Researcher: The target is the thioredoxin domain of zebrafish protein disulfide-isomerase tmx3a.

Target sequence: YVEGLDDKFTEFRQNELWLVEFYAPWCAYCHTFEPVWTEVGAELKSLGSPVNVGKIDTTAHTSIATEFNIRGYPTIKLFKGDLSFDYKGPRTKDGIIEFTNRVSG

Starting minibinder: GPPPGYVSIPDAERLLKRFRKKNKKLRKKAKSKKDLRKLQKKVLKPEFRQFMKNLKGLGPLSEKELDRYFNAFIKLVDKQ

Backbone model:
């Protein structure tokens, strides 16, 4: 339910809704967050949401941090066409899903 | 400092730059790849452990967890 993304994400997300975690493999916070992110992907799929869920290793795709103004790990963004929205609430399934439904809907 | 539960990219880049400089010196001292790994663990890992300890809201890491994260970080250092 969570797609691994690469540099091509910049080119082909048009007309789609994407909820994305930007992470680094050495980041302990990212590791402890991973079960929650997996649950978010599963829950949105179970709800029939049109929102696609992904994650991108920003250290493997270094231009991504600059392009999307990523200043730390983990960072969660919702992409709605050309617009992006930062999630800055608690890193909980319910908080992230409530944000996603509100902003995308 | 960075907010709790968040690693600052500028802080991480500063550590990476410092480690790359030290690693260049360690490569010149090392007698083999195995020796280089031993030197990295002796010289770089204590600094990495302290960086991880300074992160807010992160509970104590087991040695196995610290090794996993250090090895992932060292891959970035070795690319230089």
């Amino acid at each position: 339910y969570v797609e691994g993304l690469d540099d091509k994400f910049t080119e082909f997300r048009q007309n789609e809704l994407w909820l994305v975690e930007f992470y680094a493999p050495w980041c302990a916070y990212c590791h402890t967050f991973e079960p929650v992110w997996t649950e978010v992907g599963a829950e949105l799929k179970s709800l029939g949401s049109p929102v696609n869920v992904g994650k991108i290793d920003t250290t493997a795709h270094t231009s991504i941090a600059t392009e999307f103004n990523i200043r730390g790990y983990p960072t969660i963004k919702l992409f709605k066409g050309d617009l992006s929205f930062d999630y800055k609430g608690p890193r909980t399934k319910d908080g992230i899903i409530e944000f996603t439904n509100r902003v995308s809907g | 400092g960075p907010p709790p539960g968040y690693v600052s990219i500028p802080d991480a880049e500063r550590l990476l730059k410092r480690f790359r400089k030290k690693n260049k010196k360690l490569r010149k001292k090392a007698k083999s790849k195995k020796d280089l790994r031993k030197l990295q663990k002796k010289v770089l890992k204590p600094e990495f452990r302290q960086f991880m300890k300074n992160l807010k809201g992160l509970g104590p890491l087991s040695e196995k967890e610290l090794d996993r994260y250090f090895n992932a970080f060292i891959k970035l250092v070795d690319k230089q």

The structures and outcomes here are all computed predictions, with no binding measurements behind them.

Is Gly5→Tyr + Phe51→Met in the binder predicted to strengthen binding?

Modeller: No, predicted binding gets much weaker. Tyr5 keeps glycine's backbone hydrogen bond to target Arg91 and adds contact with target Tyr29, while Met51 gives up phenylalanine's slight touch on target Trp26. These contacts don't explain so large a drop, and neither edit is kept.

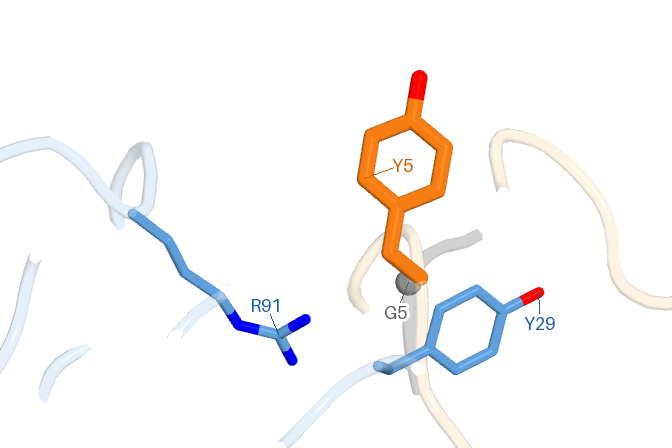
Gly5→Tyr, with the old residue in gray, the new side chain in orange, and target Tyr29 and Arg91 in blue. These views use one predicted model apiece and draw its polar contacts as dashes; the description keeps to bonds found in a majority of the models.

Researcher: Is the binder expected to bind better with Pro4→Ser?

Modeller: Yes, better in the prediction, and this candidate becomes the baseline. Pro4, in the binder's N-terminal loop, has no stable contact, whereas Ser4 hydrogen-bonds through its backbone to target Arg91. Binder Pro2 also reaches target Phe33 and Val36, and binder Pro3 meets target Tyr29. Removing the rigid ring may let the loop settle against the target.

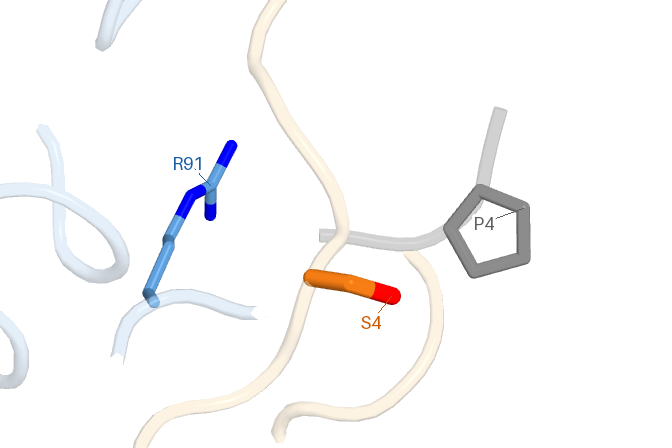
Pro4→Ser beside target Arg91, with the old binder overlaid on the new pose.

Researcher: Could you tell me whether Gly59→Pro + Tyr69→Leu tends to improve or spoil predicted binding?

Modeller: It tends to improve it, so both edits join Ser4 in the baseline. Loop residue 59 goes from no steady contact to resting on target Thr32. In helix 3, Leu69 covers target Trp26, Ala28 and His31 as tyrosine does, and binder Leu15 and Met52 now meet that tryptophan too. A stiffer loop or a more compact nonpolar side chain may improve the fit, but their effects can't be separated.

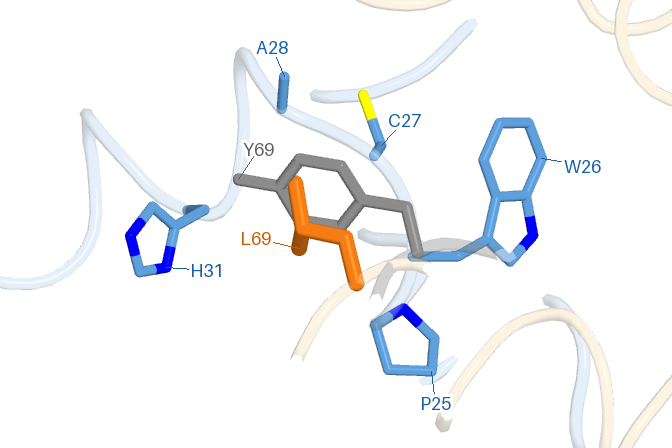
Tyr69→Leu with target Pro25, Trp26, Cys27, Ala28 and His31.

Researcher: Does Arg27→Lys strengthen the modelled binding?

Modeller: No, it stays about the same, and the baseline stands. This helix 1 position has no lasting contact with the target as either residue, and the edit preserves its positive charge.

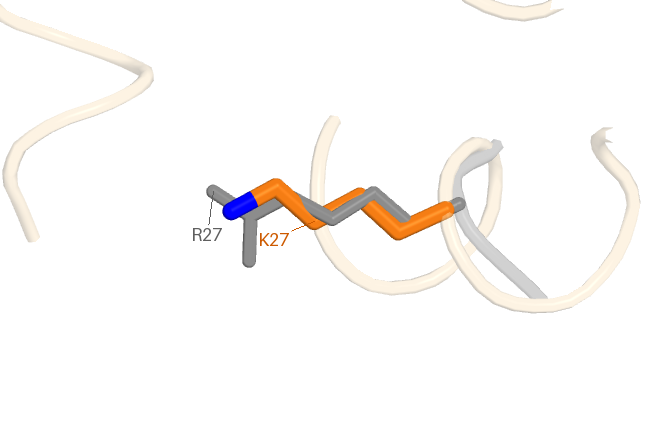
Arg27→Lys, with no target residue near enough to show.

Researcher: Is binding predicted to be better with Leu61→Ile?

Modeller: No, about the same. Loop residue Leu61 only grazes target Ala28, His31 and Thr32, and isoleucine loses that touch. Binder Arg68 gains a hydrogen bond to target His31, while binder Pro59 leaves target Thr32. Leu61 stays.

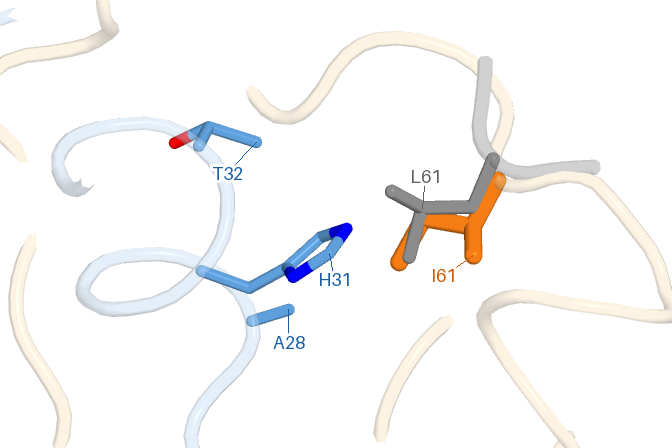
Leu61→Ile near target Ala28, His31 and Thr32.

Researcher: Would Tyr6→Trp tend to improve or spoil computed binding?

Modeller: It seems to do neither. Tyr6 lies against target Gly72, and the larger ring extends to target Arg71 as well. The extra reach brings no evident benefit, so the baseline keeps tyrosine.

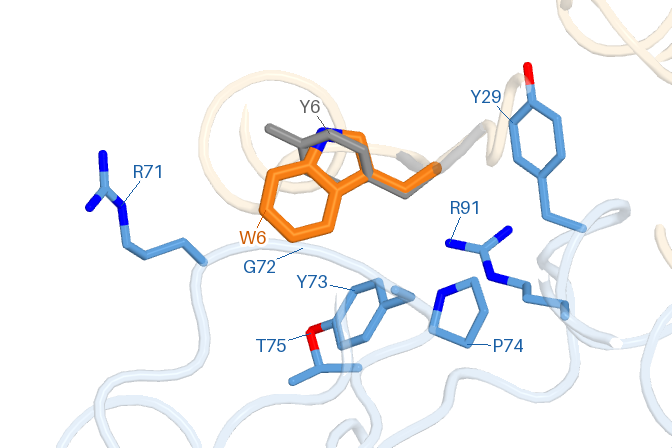
Tyr6→Trp among target residues including Arg71, Gly72 and Tyr73.

Researcher: Does Pro3→Ser + Gly57→Asn strengthen predicted binding?

Modeller: No, it stays about the same, and neither edit is kept. Ser3 loses proline's backbone hydrogen bond to target Arg91, while loop position 57 goes from no steady contact to brushing target Tyr29. That bond may be dispensable because binder Ser4 and Gly5 also hold the arginine.

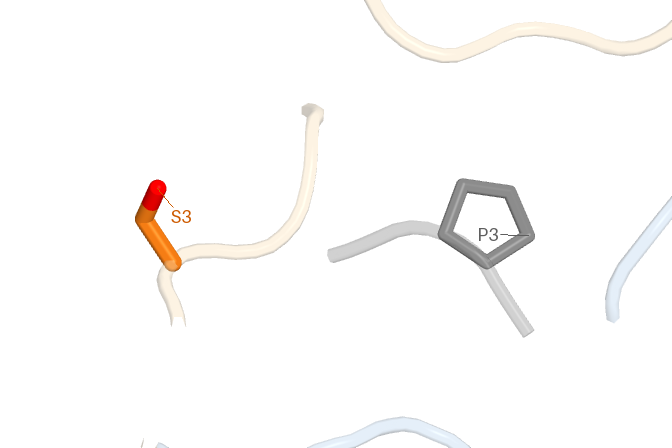
Pro3→Ser, with the old binder overlaid on the new pose and no target residue close enough to draw.

Researcher: Is the binder modelled to bind better with Gly57→Asn + Lys79→Gln?

Modeller: No, about the same. Asn57 again adds only a glancing touch on target Tyr29, and position 79 in helix 3 makes no steady contact as lysine or glutamine. The baseline is unchanged.

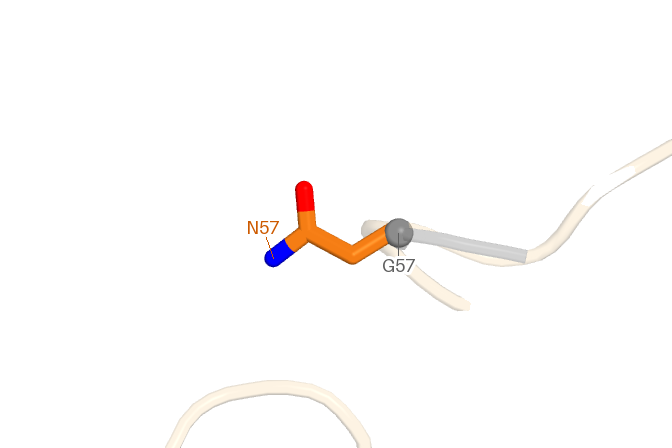
Gly57→Asn, with no target residue within drawing range.

Researcher: Can you say whether Lys56→Phe tends to improve or spoil binding?

Modeller: It tends to spoil predicted binding, so Lys56 stays. This loop position keeps its backbone hydrogen bond to target Tyr29, and the new ring lies against target Cys27, Ala28 and Tyr29. However, binder Val7 loses target Trp26, and binder Leu55 loses target Tyr29. The ring may be displacing residues that already fit this patch.

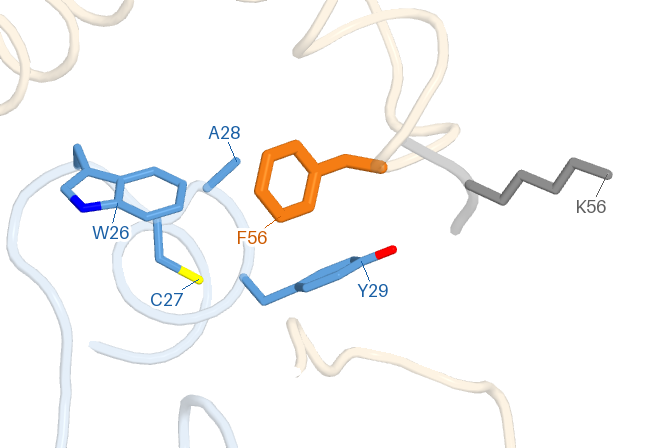
Lys56→Phe with target Trp26, Cys27, Ala28 and Tyr29, the old binder overlaid on the new pose.

Researcher: Does Pro2→Ser + Arg68→Lys strengthen binding?

Modeller: No, computed binding stays about the same. Pro2 rests on target Arg91 and Thr92, whereas serine just skims the arginine. In helix 3, Lys68 loses arginine's salt bridge to target Glu34 and most of its contact with target His31. These interactions appear dispensable, though the edits aren't carried forward.

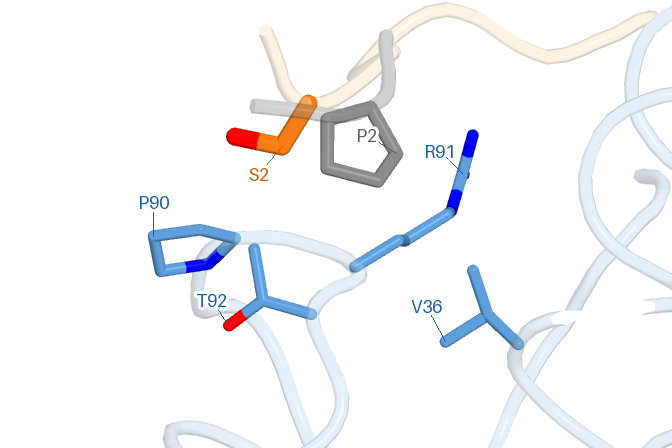
Pro2→Ser near target Val36, Pro90, Arg91 and Thr92.

Researcher: Does the binder bind better with Leu69→Thr?

Modeller: No, it is predicted to bind far worse, and Leu69 stays. Threonine still meets target Trp26 and Ala28 but no longer reaches target His31. Binder Leu15 also comes off the tryptophan, and binder Pro59 off target Thr32. A short, polar, beta-branched residue probably fills this space poorly and suits the helix less well.

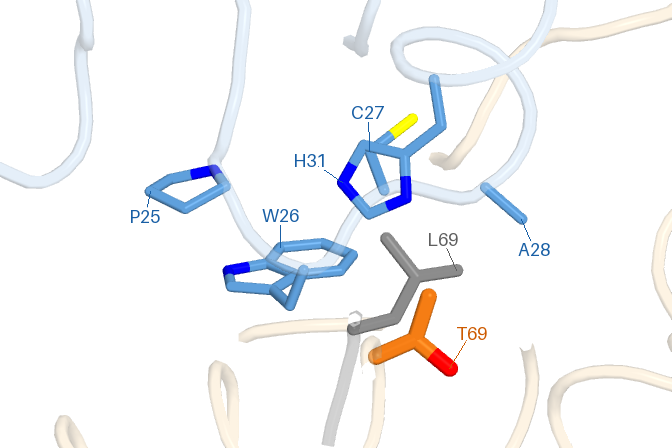
Leu69→Thr with target Pro25, Trp26, Cys27, Ala28 and His31.

Researcher: Does Tyr6→Gln + Val7→Gly tend to improve or spoil modelled binding?

Modeller: It spoils it severely, so the baseline stands. Gln6 keeps contact with target Gly72, adds target Tyr73 and hydrogen-bonds to target Thr75. Gly7 retains the backbone pairing with target Tyr73 but loses valine's contacts with target Trp26, Cys27 and Tyr29. Losing that nonpolar side chain and loosening the loop is a plausible cause, although no candidate isolates it.

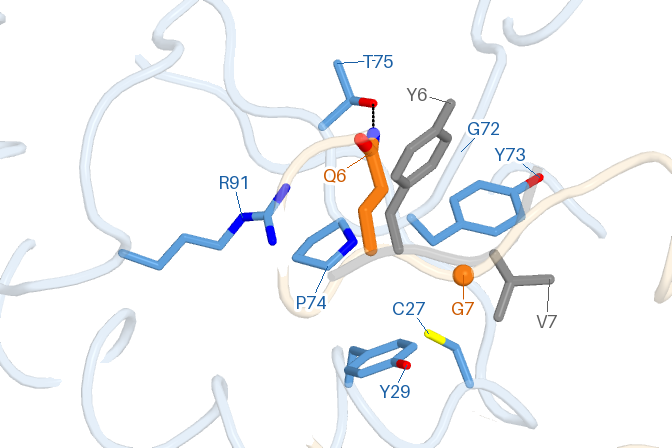
Tyr6→Gln + Val7→Gly among target residues including Cys27, Tyr29, Gly72, Tyr73 and Thr75.

Researcher: Is Pro2→Ser + Ser8→Pro expected to strengthen binding?

Modeller: No, it is expected to stay about the same. Ser2 gives up proline's contacts with target Arg91 and Thr92, and position 8 only skirts target Arg71 and Gly72 either way. The binder's tip again looks tolerant, and neither edit is kept.

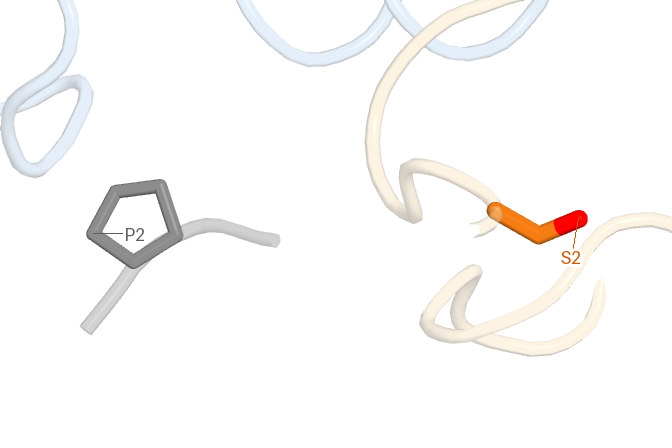
Pro2→Ser, with the old binder superimposed on the new pose and no target residue near enough to show.

Researcher: Is predicted binding better with Leu69→Asp?

Modeller: No, worse, so leucine remains. Aspartate keeps contact with target Trp26 and hydrogen-bonds to target His31, but loses leucine's packing against that histidine and target Ala28. Binder Leu15 and Met52 also leave the tryptophan. As with threonine, a small polar side chain seems a poor substitute for nonpolar bulk, though the hydrogen bond may soften the loss here.

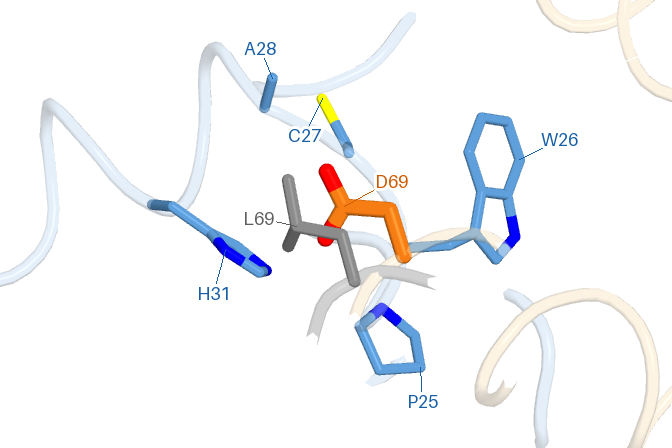
Leu69→Asp with target Pro25, Trp26, Cys27, Ala28 and His31.

Researcher: Could you tell me whether Tyr6→Trp + Phe51→Ser tends to improve or spoil binding?

Modeller: It seems to do neither in the prediction, and the baseline holds. Trp6 again adds target Arg71 to its contact with target Gly72. In helix 2, Ser51 loses a faint touch on target Trp26, which gains binder Phe48 as a neighbour and loses binder Val7. Since Trp6 alone changes little, the ring at 51 appears unnecessary. That points toward Tyr5 in the first candidate's drop, without proving it.

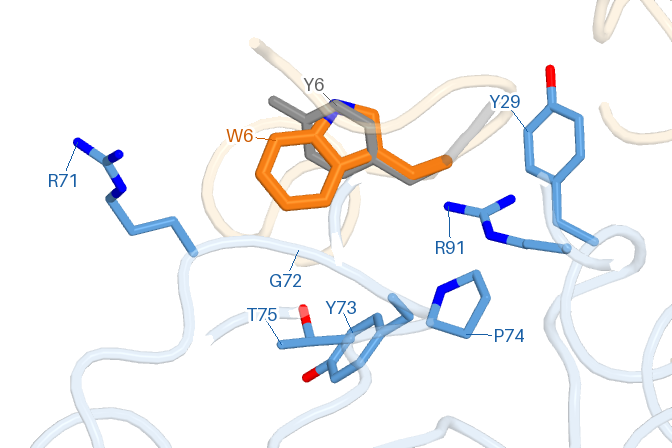
Tyr6→Trp with nearby target residues including Arg71, Gly72 and Tyr73.

Researcher: Does Gly5→Phe + Ala12→Pro strengthen binding?

Modeller: No, modelled binding gets much weaker, and both edits are dropped. The binder takes a different pose. Position 5 trades its backbone hydrogen bond to target Arg91 for contact with target Asp82, and position 12 moves from target Trp26 to target Phe85 and Phe99. Proline may distort helix 1, and a bulky residue at 5 may prevent a loop shape that glycine allows. Either or both could be responsible.

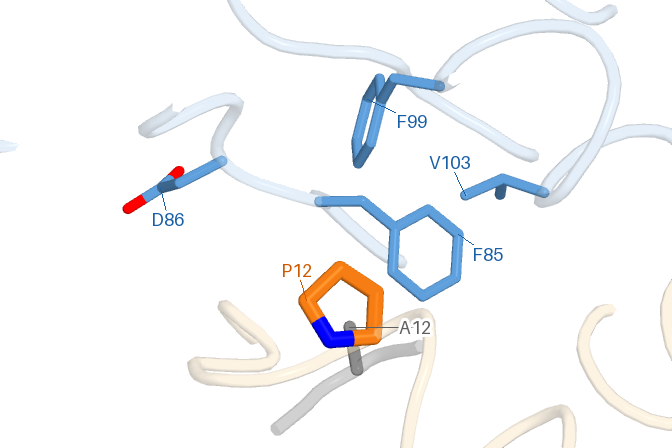
Ala12→Pro with target Phe85, Asp86, Phe99 and Val103, the old binder overlaid on the new pose.

Researcher: Is the binder predicted to bind better with Phe48→Leu?

Modeller: No, about the same. Phe48 in helix 2 only brushes target Trp26, and leucine makes no stable contact, so little seems to be lost. Phe48 stays.

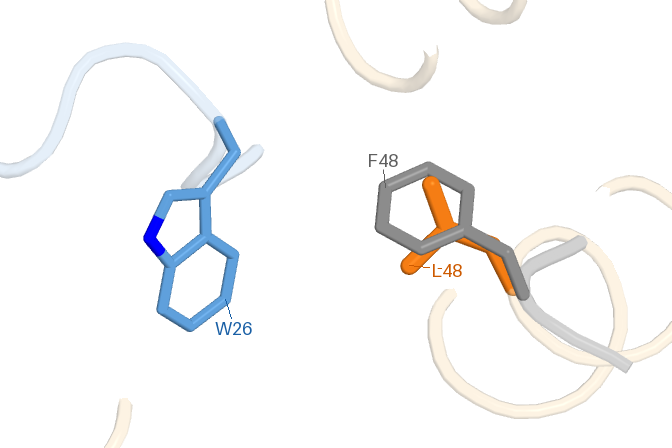
Phe48→Leu near target Trp26.

Researcher: Would Leu76→Gln tend to improve or spoil computed binding?

Modeller: It seems to do neither, so Leu76 stays. Both residues rest on target Thr59 from helix 3. Glutamine adds a hydrogen bond to target Trp26, while binder Leu15 loses contact with that ring. A new hydrogen bond may bring little when it replaces bonds to water.

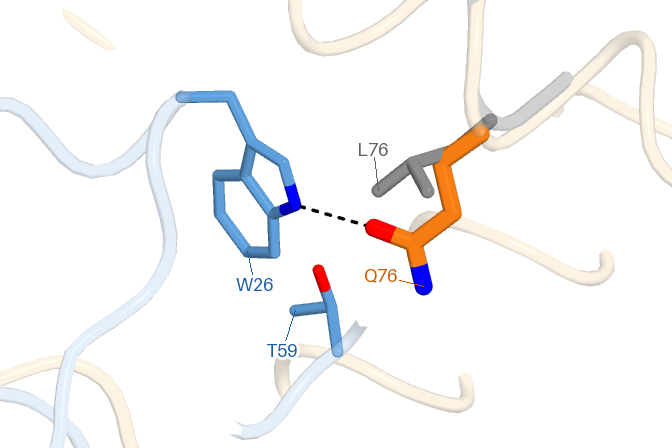
Leu76→Gln with target Trp26 and Thr59.

Researcher: Which design comes out best overall?

Modeller: The baseline carrying Pro4→Ser + Gly59→Pro + Tyr69→Leu. It is predicted to bind far better than the starting design, and its interface is modelled with confidence.

Final sequence: GPPSGYVSIPDAERLLKRFRKKNKKLRKKAKSKKDLRKLQKKVLKPEFRQFMKNLKGLPPLSEKELDRLFNAFIKLVDKQ

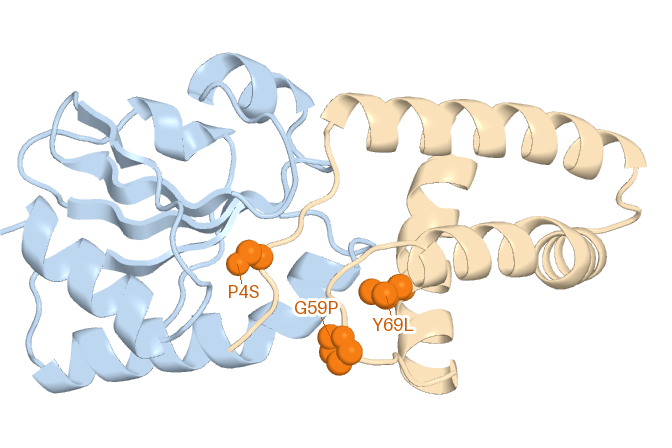
The final complex, with the target in pale blue, the binder in pale orange and the side chains that differ from the start as orange spheres.

Researcher: What does this target want from a binder?

Modeller: The predictions favor nonpolar cover over target Trp26, Ala28 and Tyr29. Binder Val7, Ala12, Leu15, Met52, Leu69, Ala72 and Phe73 surround the tryptophan, while binder Leu55 and Leu58 meet the tyrosine. The clearest preference is for leucine over threonine or aspartate at 69. Valine at 7 and proline at 59 have support only from paired edits, and several of the other positions are never varied.

They also favor an N-terminal segment held through its backbone. Binder Val7 pairs with target Tyr73, binder Ile9 pairs with target Arg71, and binder residues 3 to 5 hydrogen-bond to target Arg91, with serine preferred over proline at 4.

They disfavor small polar residues at binder position 69 and phenylalanine at 56. Less certainly, since those edits come in pairs, they argue against aromatic rings at 5, glycine at 7 and proline at 12. Edits at the fringe generally change little, and added contacts don't appear to help when they disturb the existing fit around target Trp26 and Tyr29.